# Side-chain replacements at a nanobody interface with RsfS

The nanobody covers a surface of the *Eubacterium* ribosomal silencing factor RsfS where strands, a helix and loops meet, presenting aromatic and aliphatic side chains alongside acidic ones. All structures and effects described here come from computation, not from experiment.

Target sequence: MDLISKIEMISNALEDRKGYDIKKLDVRNVSPMCDAFVIVSGSNKNQLQALCDAVEEVCSDNGIKLKEREGRAESGWILLDYSDIIVHIFSSEMREFYNLDHTWKDASIIA

Starting nanobody: QVQLQESGGGLVQPGGSLRLSCAASGTDLTLLLMGWYRQAPGKERELVASIVSDGRTHYAESVEGRFTISRDNVKNTLYLQMNSLKPEDTAMYYCRDYQYMSWGQGTQVTVSS

Computed backbone of the complex, before any changes:
């Protein structure tokens, strides 16, 4: 499955679980280890966990292997490393603090 | 690619202090977001502190007020000053980089009388 198709599949799973403010960044200019970030916000720790579970389920169902999971819903930041795609699941507070789309300002937005 | 090397761990009494260092080496380094994680035996690795290249910092509640993260962007070195150490701070401490998705090898911190 090509990169754009993986990003859309992940994005759709996040939308289905009411994730919001979904951003897709091409980070190839700024990271040699991955190609894209998918960034999403959730309203509470239960929703952060549900977003995480939805991504893991859809990726597993399509033979896309999780390399590493980092963080916890109660910390407000979960990171899912799928090698070419890194999924960042944030509470609103942590989303605003890290502000990855500004911090990685040399990255391109994927429509 | 980047390599991360932690140092400064050791055995310390409760109430003591340690300073951890993480030296980053590699070609063409641009390190935007870094952090310290720790893992106690039988537990999941947890974020302790993070720092953005512009100086913004975040701390886990369990260490806030006792630990201070800092970085030297010229030397590409990340630091963790750990004060008022408690037995529950005992863990392997890892340096994390989110630009290259790299982990250090870890440095052991043991707080015991």
């Amino acid at each position: 499955m090509d990169l754009i198709s993986k990003i859309e599949m992940i994005s759709n799973a996040l939308e289905d679980r009411k994730g919001y403010d979904i951003k897709k960044l091409d980070v190839r200019n700024v990271s040699p280890m991955c190609d894209a970030f998918v960034i999403v916000s959730g309203s509470n720790k239960n929703q952060l966990q549900a977003l995480c579970d939805a991504v893991e389920e859809v990726c597993s169902d399509n033979g896309i292997k999780l390399k590493e999971r980092e963080g916890r819903a109660e910390s407000g930041w979960i990171l899912l490393d799928y090698s070419d795609i890194i999924v960042h699941i944030f509470s609103s507070e942590m989303r605003e603090f890290y502000n990855l789309d500004h911090t990685w300002k040399d990255a391109s937005i994927i429509a | 690619q980047v390599q991360l090397q932690e140092s400064g761990g050791g055995l310390v009494q409760p109430g003591g202090s340690l300073r951890l260092s993480c030296a980053a080496s590699g070609t063409d380094l641009t390190l935007l977001l870094m952090g310290w994680y720790r893992q106690a035996p039988g537990k999941e690795r947890e974020l302790v502190a993070s720092i953005v290249s512009d100086g913004r910092t975040h701390y886990a509640e369990s260490v806030e007020g006792r630990f201070t993260i800092s970085r030297d962007n010229v030397k590409n070195t990340l630091y963790l000053q750990m004060n008022s150490l408690k037995p529950e701070d005992t863990a392997m401490y890892y340096c994390r980089d989110y630009q290259y998705m790299s982990w250090g090898q870890g440095t052991q911190v043991t707080v015991s009388s």

Numbering is sequential along each chain and follows no antibody scheme. Each mutant is made from, and compared with, the current lead, initially the starting nanobody.

## The aromatic patch

L32Y/L33V alters two CDR1 leucines: Leu32 rests on target Thr103 and Trp104, and Leu33 on target Trp77, Tyr98 and Trp104. The predicted verdict is reduced binding. No reliable pose emerges. A bulkier ring beside a shorter side chain may fit this patch poorly, but the effects cannot be separated.

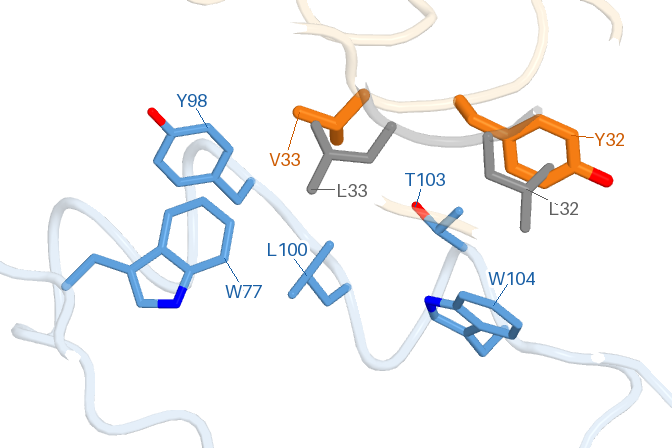
L32Y/L33V near target Trp77, Tyr98, Thr103 and Trp104, with old side chains gray, new ones orange and target residues blue. These views use one predicted model apiece and draw its polar contacts as dashes; the text follows the consensus of the predictions, so the two can differ.

Consider L33T/R56L, which changes Leu33 together with CDR2 Arg56, a residue that lies against target Phe97 and hydrogen-bonds to its backbone and to Thr103. The pair is predicted to hurt binding, and the pose is uncertain. Leucine cannot make arginine's side-chain hydrogen bonds, and threonine brings a hydroxyl to a nonpolar patch; either could contribute.

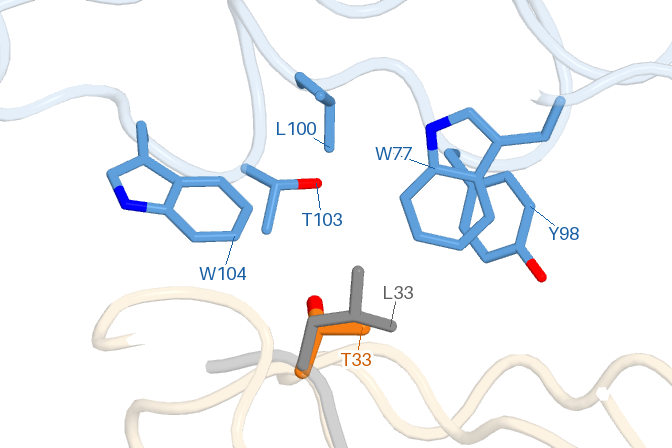
L33T, overlaid on the earlier pose, near target Trp77, Tyr98 and Trp104.

Y98F/S102I replaces CDR3 Tyr98, which contacts target Trp77 and Leu79, and Ser102, which has no steady partner. This mutant is predicted to outperform the starting nanobody and becomes the current lead. Phe98 keeps both contacts, while Ile102 grazes target Met33. Binder Leu47 now meets target Trp77, and binder Val52 meets target Phe97 and Tyr98, suggesting a closer hydrophobic fit.

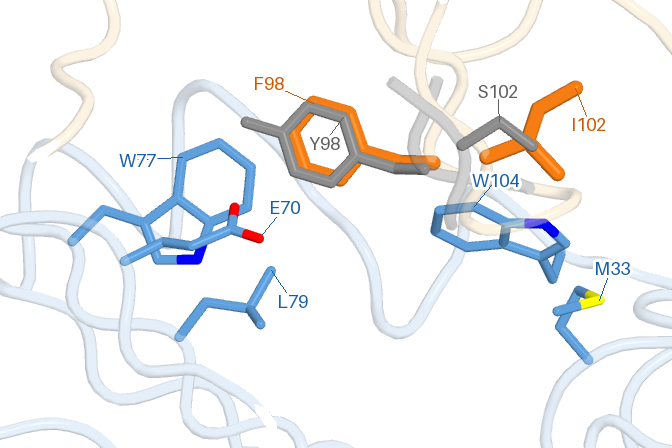
Y98F/S102I with target Met33, Trp77 and Leu79.

L33P replaces a leucine that now touches only target Tyr98. It is computed to be beneficial and is carried forward. Pro33 contacts target Leu100 and Thr103. Binder Phe98 trades target Leu79 for Tyr98, Leu100 and a backbone hydrogen bond to Trp104, although hydrogen bonds to target Glu70 and Ser31 are lost. Proline's constrained backbone may help seat the neighboring loops.

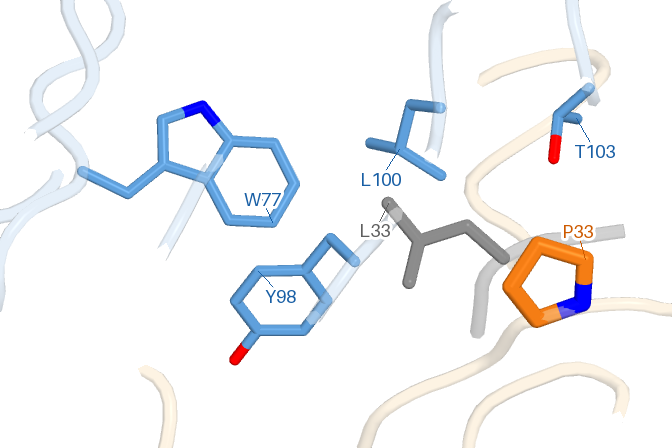
L33P with target Tyr98, Leu100 and Thr103.

## The loops around target Ser31 and Trp104

Y100K replaces CDR3 Tyr100, whose backbone hydrogen-bonds to target Ser31. The predicted verdict is sharply reduced binding, with no dependable pose. The contacts do not explain this, since lysine could make the same backbone bond.

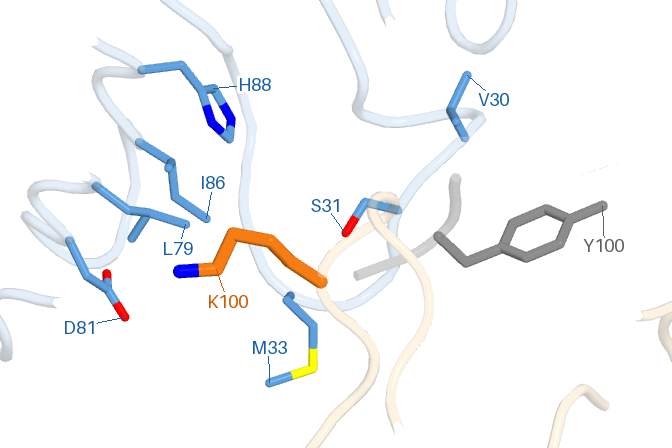
Y100K, overlaid on the earlier pose, near target Val30, Ser31 and Met33.

L32D/Q99H/Y100K combines that replacement with changes to binder Leu32, now without a steady partner, and Gln99, which touches target Thr103 and forms a backbone hydrogen bond to Trp104. The combination is predicted to help binding greatly and becomes the current lead. His99 lies against target Trp104 and hydrogen-bonds to it, Lys100 keeps the Ser31 bond, and Asp32 has no steady contact. Despite a few losses elsewhere, histidine's polar ring may suit the tryptophan, though its contribution is not isolated. The effect of Lys100 evidently depends on its companions.

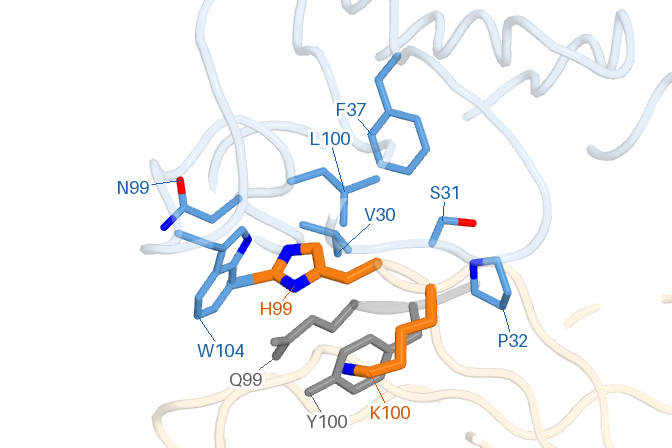
Q99H and Y100K with target Val30, Ser31 and Trp104.

## CDR2 and the target helix

S50Q/V52I enlarges binder Ser50, which touches and hydrogen-bonds to target Tyr98, and Val52, which contacts target Phe97 and Tyr98. The mutant is predicted to perform far worse than the current lead and has no reliable pose. Space against the helix may be too tight for larger side chains.

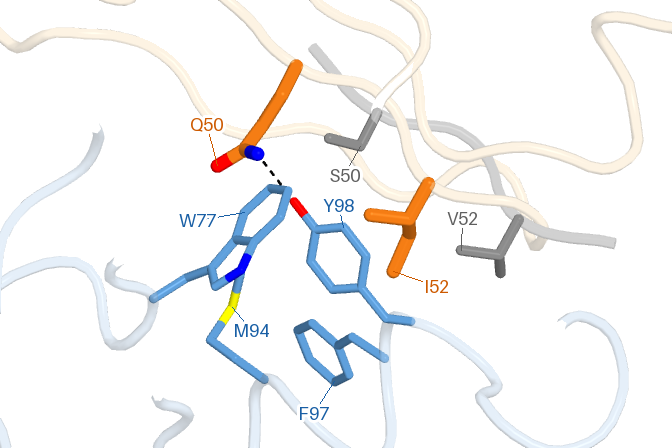
S50Q/V52I with target Phe97 and Tyr98.

P33G/S50K/F98G changes Ser50 again, along with binder Pro33, which touches target Leu100, and Phe98, which rests on target Trp77 and Tyr98. It is computed to be strongly detrimental, and its placement is uncertain. The glycines remove nonpolar surface and add flexibility, while lysine puts a long, charged chain by the helix; any of these could be responsible.

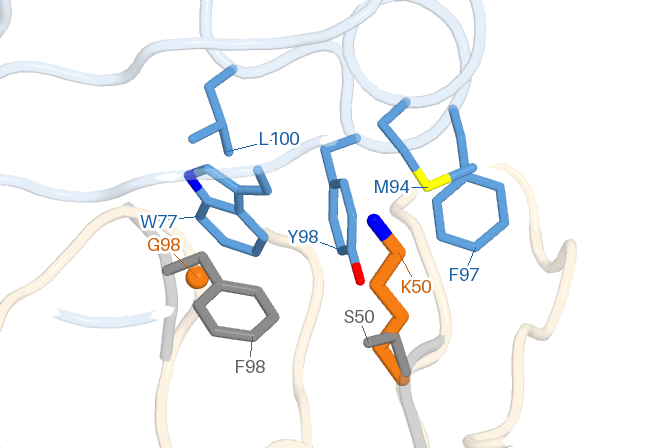
S50K and F98G, overlaid on the earlier pose, near target Trp77, Phe97 and Tyr98.

## The CDR3 tip

T57S/H99Q/K100Y trims binder Thr57, which grazes target Phe97, and reverts His99 and Lys100, the partners of target Trp104 and Ser31. The predicted verdict is reduced binding. Ser57 still grazes Phe97, and Tyr100 keeps the Ser31 bond while adding target Val30. Gln99, however, only brushes its neighbors, and binder Pro33, Arg56 and Ile102 each lose a contact. Losing histidine's hold on Trp104 is a plausible cause.

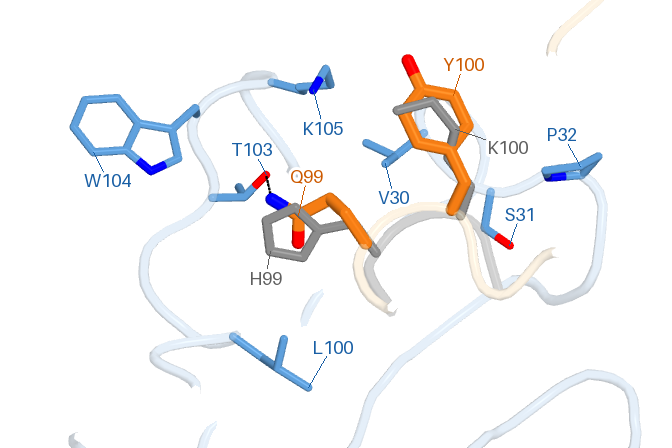
H99Q and K100Y with target Val30, Ser31 and Trp104.

F98Y/K100Y restores tyrosine at binder Phe98, which contacts target Trp77 and Tyr98, and at Lys100, bonded to target Ser31. Predicted binding is about unchanged, and the current lead stays. Binder Tyr98 adds target Leu100 and a backbone bond to Trp104, and Tyr100 adds target Val30. His99 rearranges its hydrogen bonds, while binder Leu47 and His58 lose contacts with target Trp77 and Met94. Gains and losses may cancel.

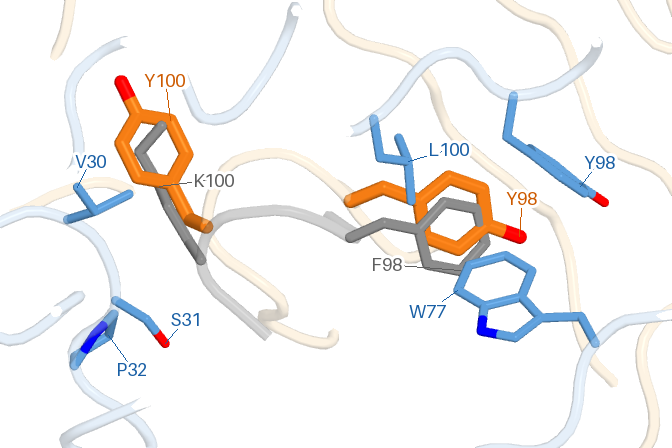
F98Y/K100Y with target Val30, Ser31, Trp77 and Tyr98.

## Target Glu70 and the adjoining aromatic surface

T57F/R96Y changes binder Thr57, at the edge of target Phe97, and Arg96, which forms a salt bridge with target Glu70. The mutant is predicted to perform far worse than the current lead, with no dependable pose. Tyrosine cannot supply the positive charge, although the bulk of Phe57 may also matter.

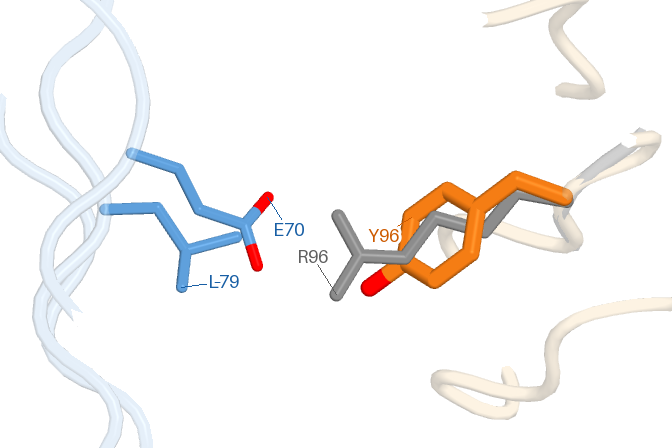
R96Y, overlaid on the earlier pose, near target Glu70 and Leu79.

L31W/R96L replaces the same arginine and binder Leu31, which has no steady target contact. It is computed to be strongly detrimental, again without a reliable pose. Both neutral replacements at position 96 point toward a need for the salt bridge, though neither is tested alone.

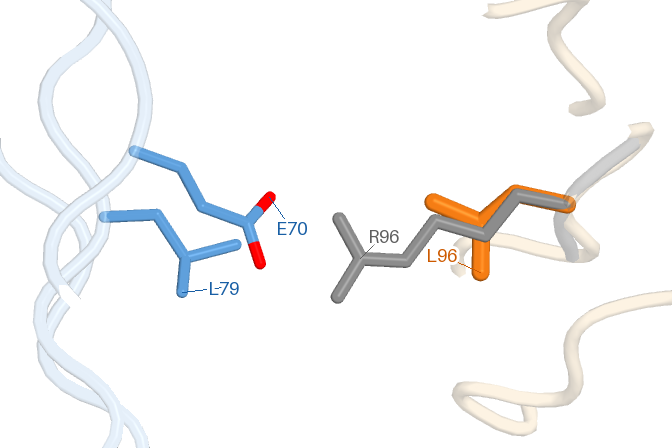
R96L, overlaid on the earlier pose, near target Glu70 and Leu79.

V52I/R56W/H99L alters binder Val52 and Arg56, both on the target helix, and His99, on target Trp104. The predicted verdict is reduced binding. The nanobody adopts a different pose: Ile52 meets target Gly71, Ser75 and Trp77, Trp56 meets Gly71 and Arg72, and Leu99 contacts Trp77, Tyr98 and Leu100. Losing the side-chain hydrogen bonds of Arg56 and His99 may destabilize the earlier arrangement.

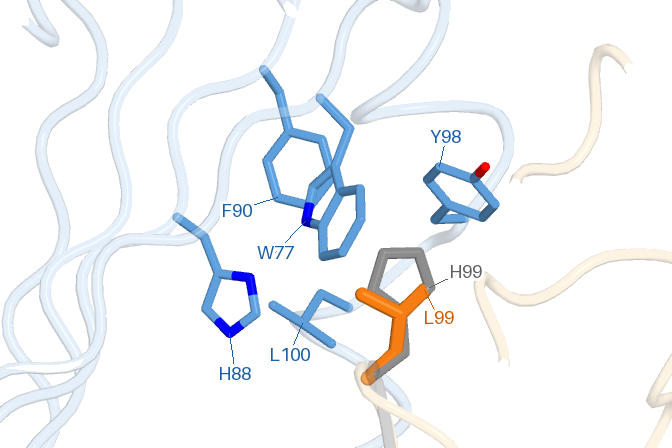
H99L, with the old binder overlaid on the new pose, near target Trp77, Tyr98 and Leu100.

L29S/R96K replaces binder Leu29, which has no steady partner, and Arg96, paired with target Glu70. It is predicted to help binding and becomes the current lead. Lys96 preserves the salt bridge, Ser29 makes no steady contact, and binder Met101 gains target Cys34 and Leu79. The slimmer cation may let CDR3 settle closer, though an indirect effect of Ser29 is possible.

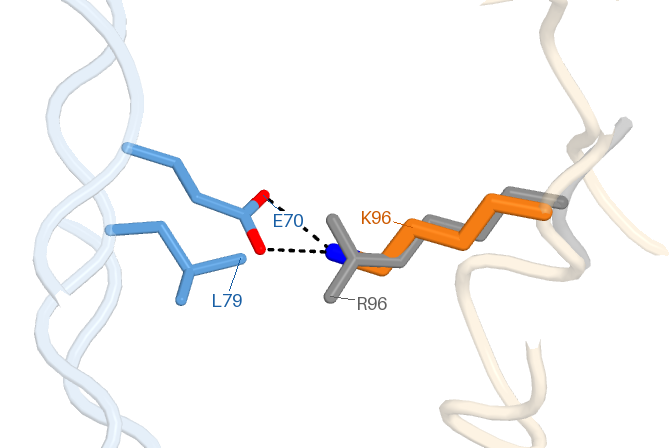
R96K with target Glu70 and Leu79.

## Target Phe97, Tyr98 and Trp104

L31I/V52I changes binder Leu31, still without a steady contact, and Val52, on target Phe97 and Tyr98. The mutant is predicted to perform worse than the current lead. Ile31 gains no partner and Ile52 retains both, but binder Arg56 loses its bond to the Phe97 backbone. The extra carbon at position 52 may nudge CDR2 away.

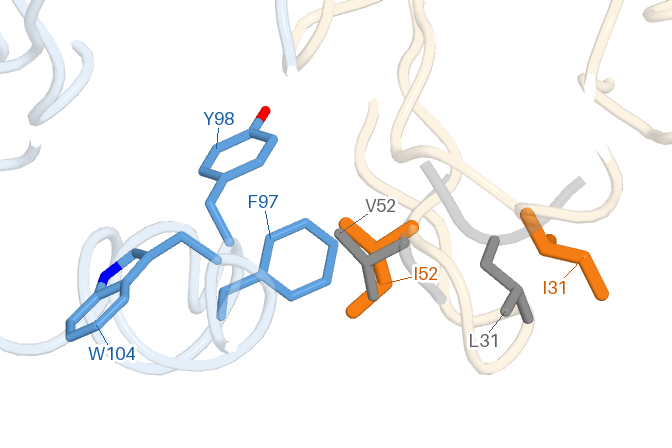
L31I/V52I with target Phe97, Tyr98 and Trp104.

V52F/H99L replaces Val52 and binder His99, which touches target Thr103 and Trp104 and hydrogen-bonds to the latter. It is computed to be strongly detrimental, and no convincing pose results. Crowding at the helix and loss of histidine's hydrogen bond are both plausible causes.

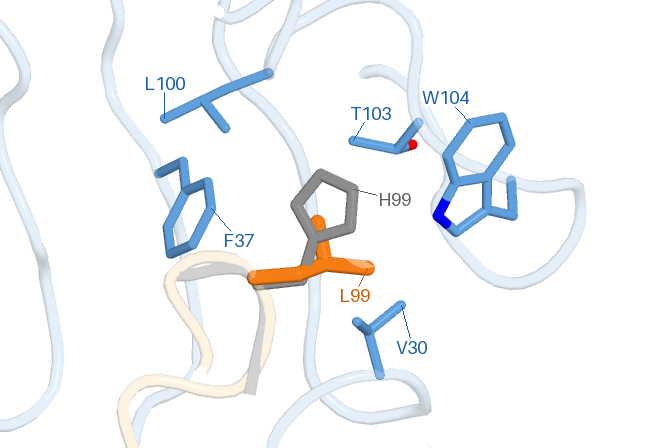
H99L, overlaid on the earlier pose, near target Thr103 and Trp104.

## What the predictions favor on RsfS

The best design carries L29S/L32D/L33P/R96K/Y98F/Q99H/Y100K/S102I. Its interface is modelled with confidence, and it is predicted to bind far better than the starting nanobody.

Final nanobody: QVQLQESGGGLVQPGGSLRLSCAASGTDSTLDPMGWYRQAPGKERELVASIVSDGRTHYAESVEGRFTISRDNVKNTLYLQMNSLKPEDTAMYYCKDFHKMIWGQGTQVTVSS

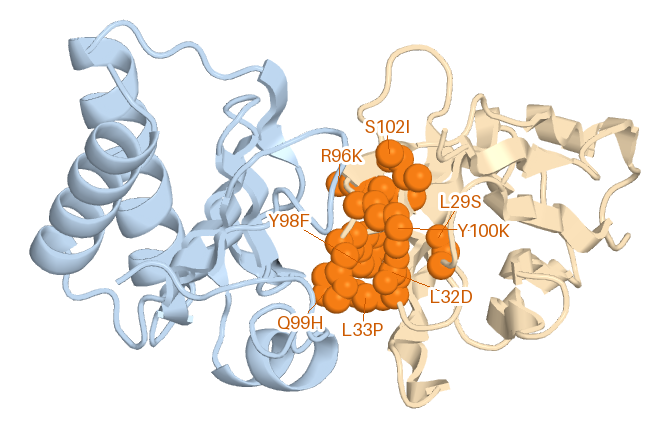
The final complex, with the target pale blue, the binder pale orange and side chains that differ from the start as orange spheres.

The predictions favor a hydrophobic center: an aromatic ring at binder position 98 against target Trp77 and Tyr98, flanked by Leu47 and by Pro33 on target Leu100. Binder Met101 covers target Cys34, Phe37, Leu79 and Ile86, and Ile102 covers target Pro32 and Met33. The helix appears to suit compact binder residues at 50 and 52, with Arg56 and His58 on target Phe97.

Around this center, the models favor a positive charge at binder position 96 for target Glu70 and histidine at 99 for target Trp104, which also hydrogen-bonds to binder Asp32 in the final model. Binder position 100 bonds to target Ser31 through its backbone, and its preferred side chain depends on context.

The changes to avoid, judged mostly from combined replacements, are enlarging binder positions 50 or 52, neutralizing 96, removing the ring at 98, and exchanging Arg56 or His99 for hydrophobic residues.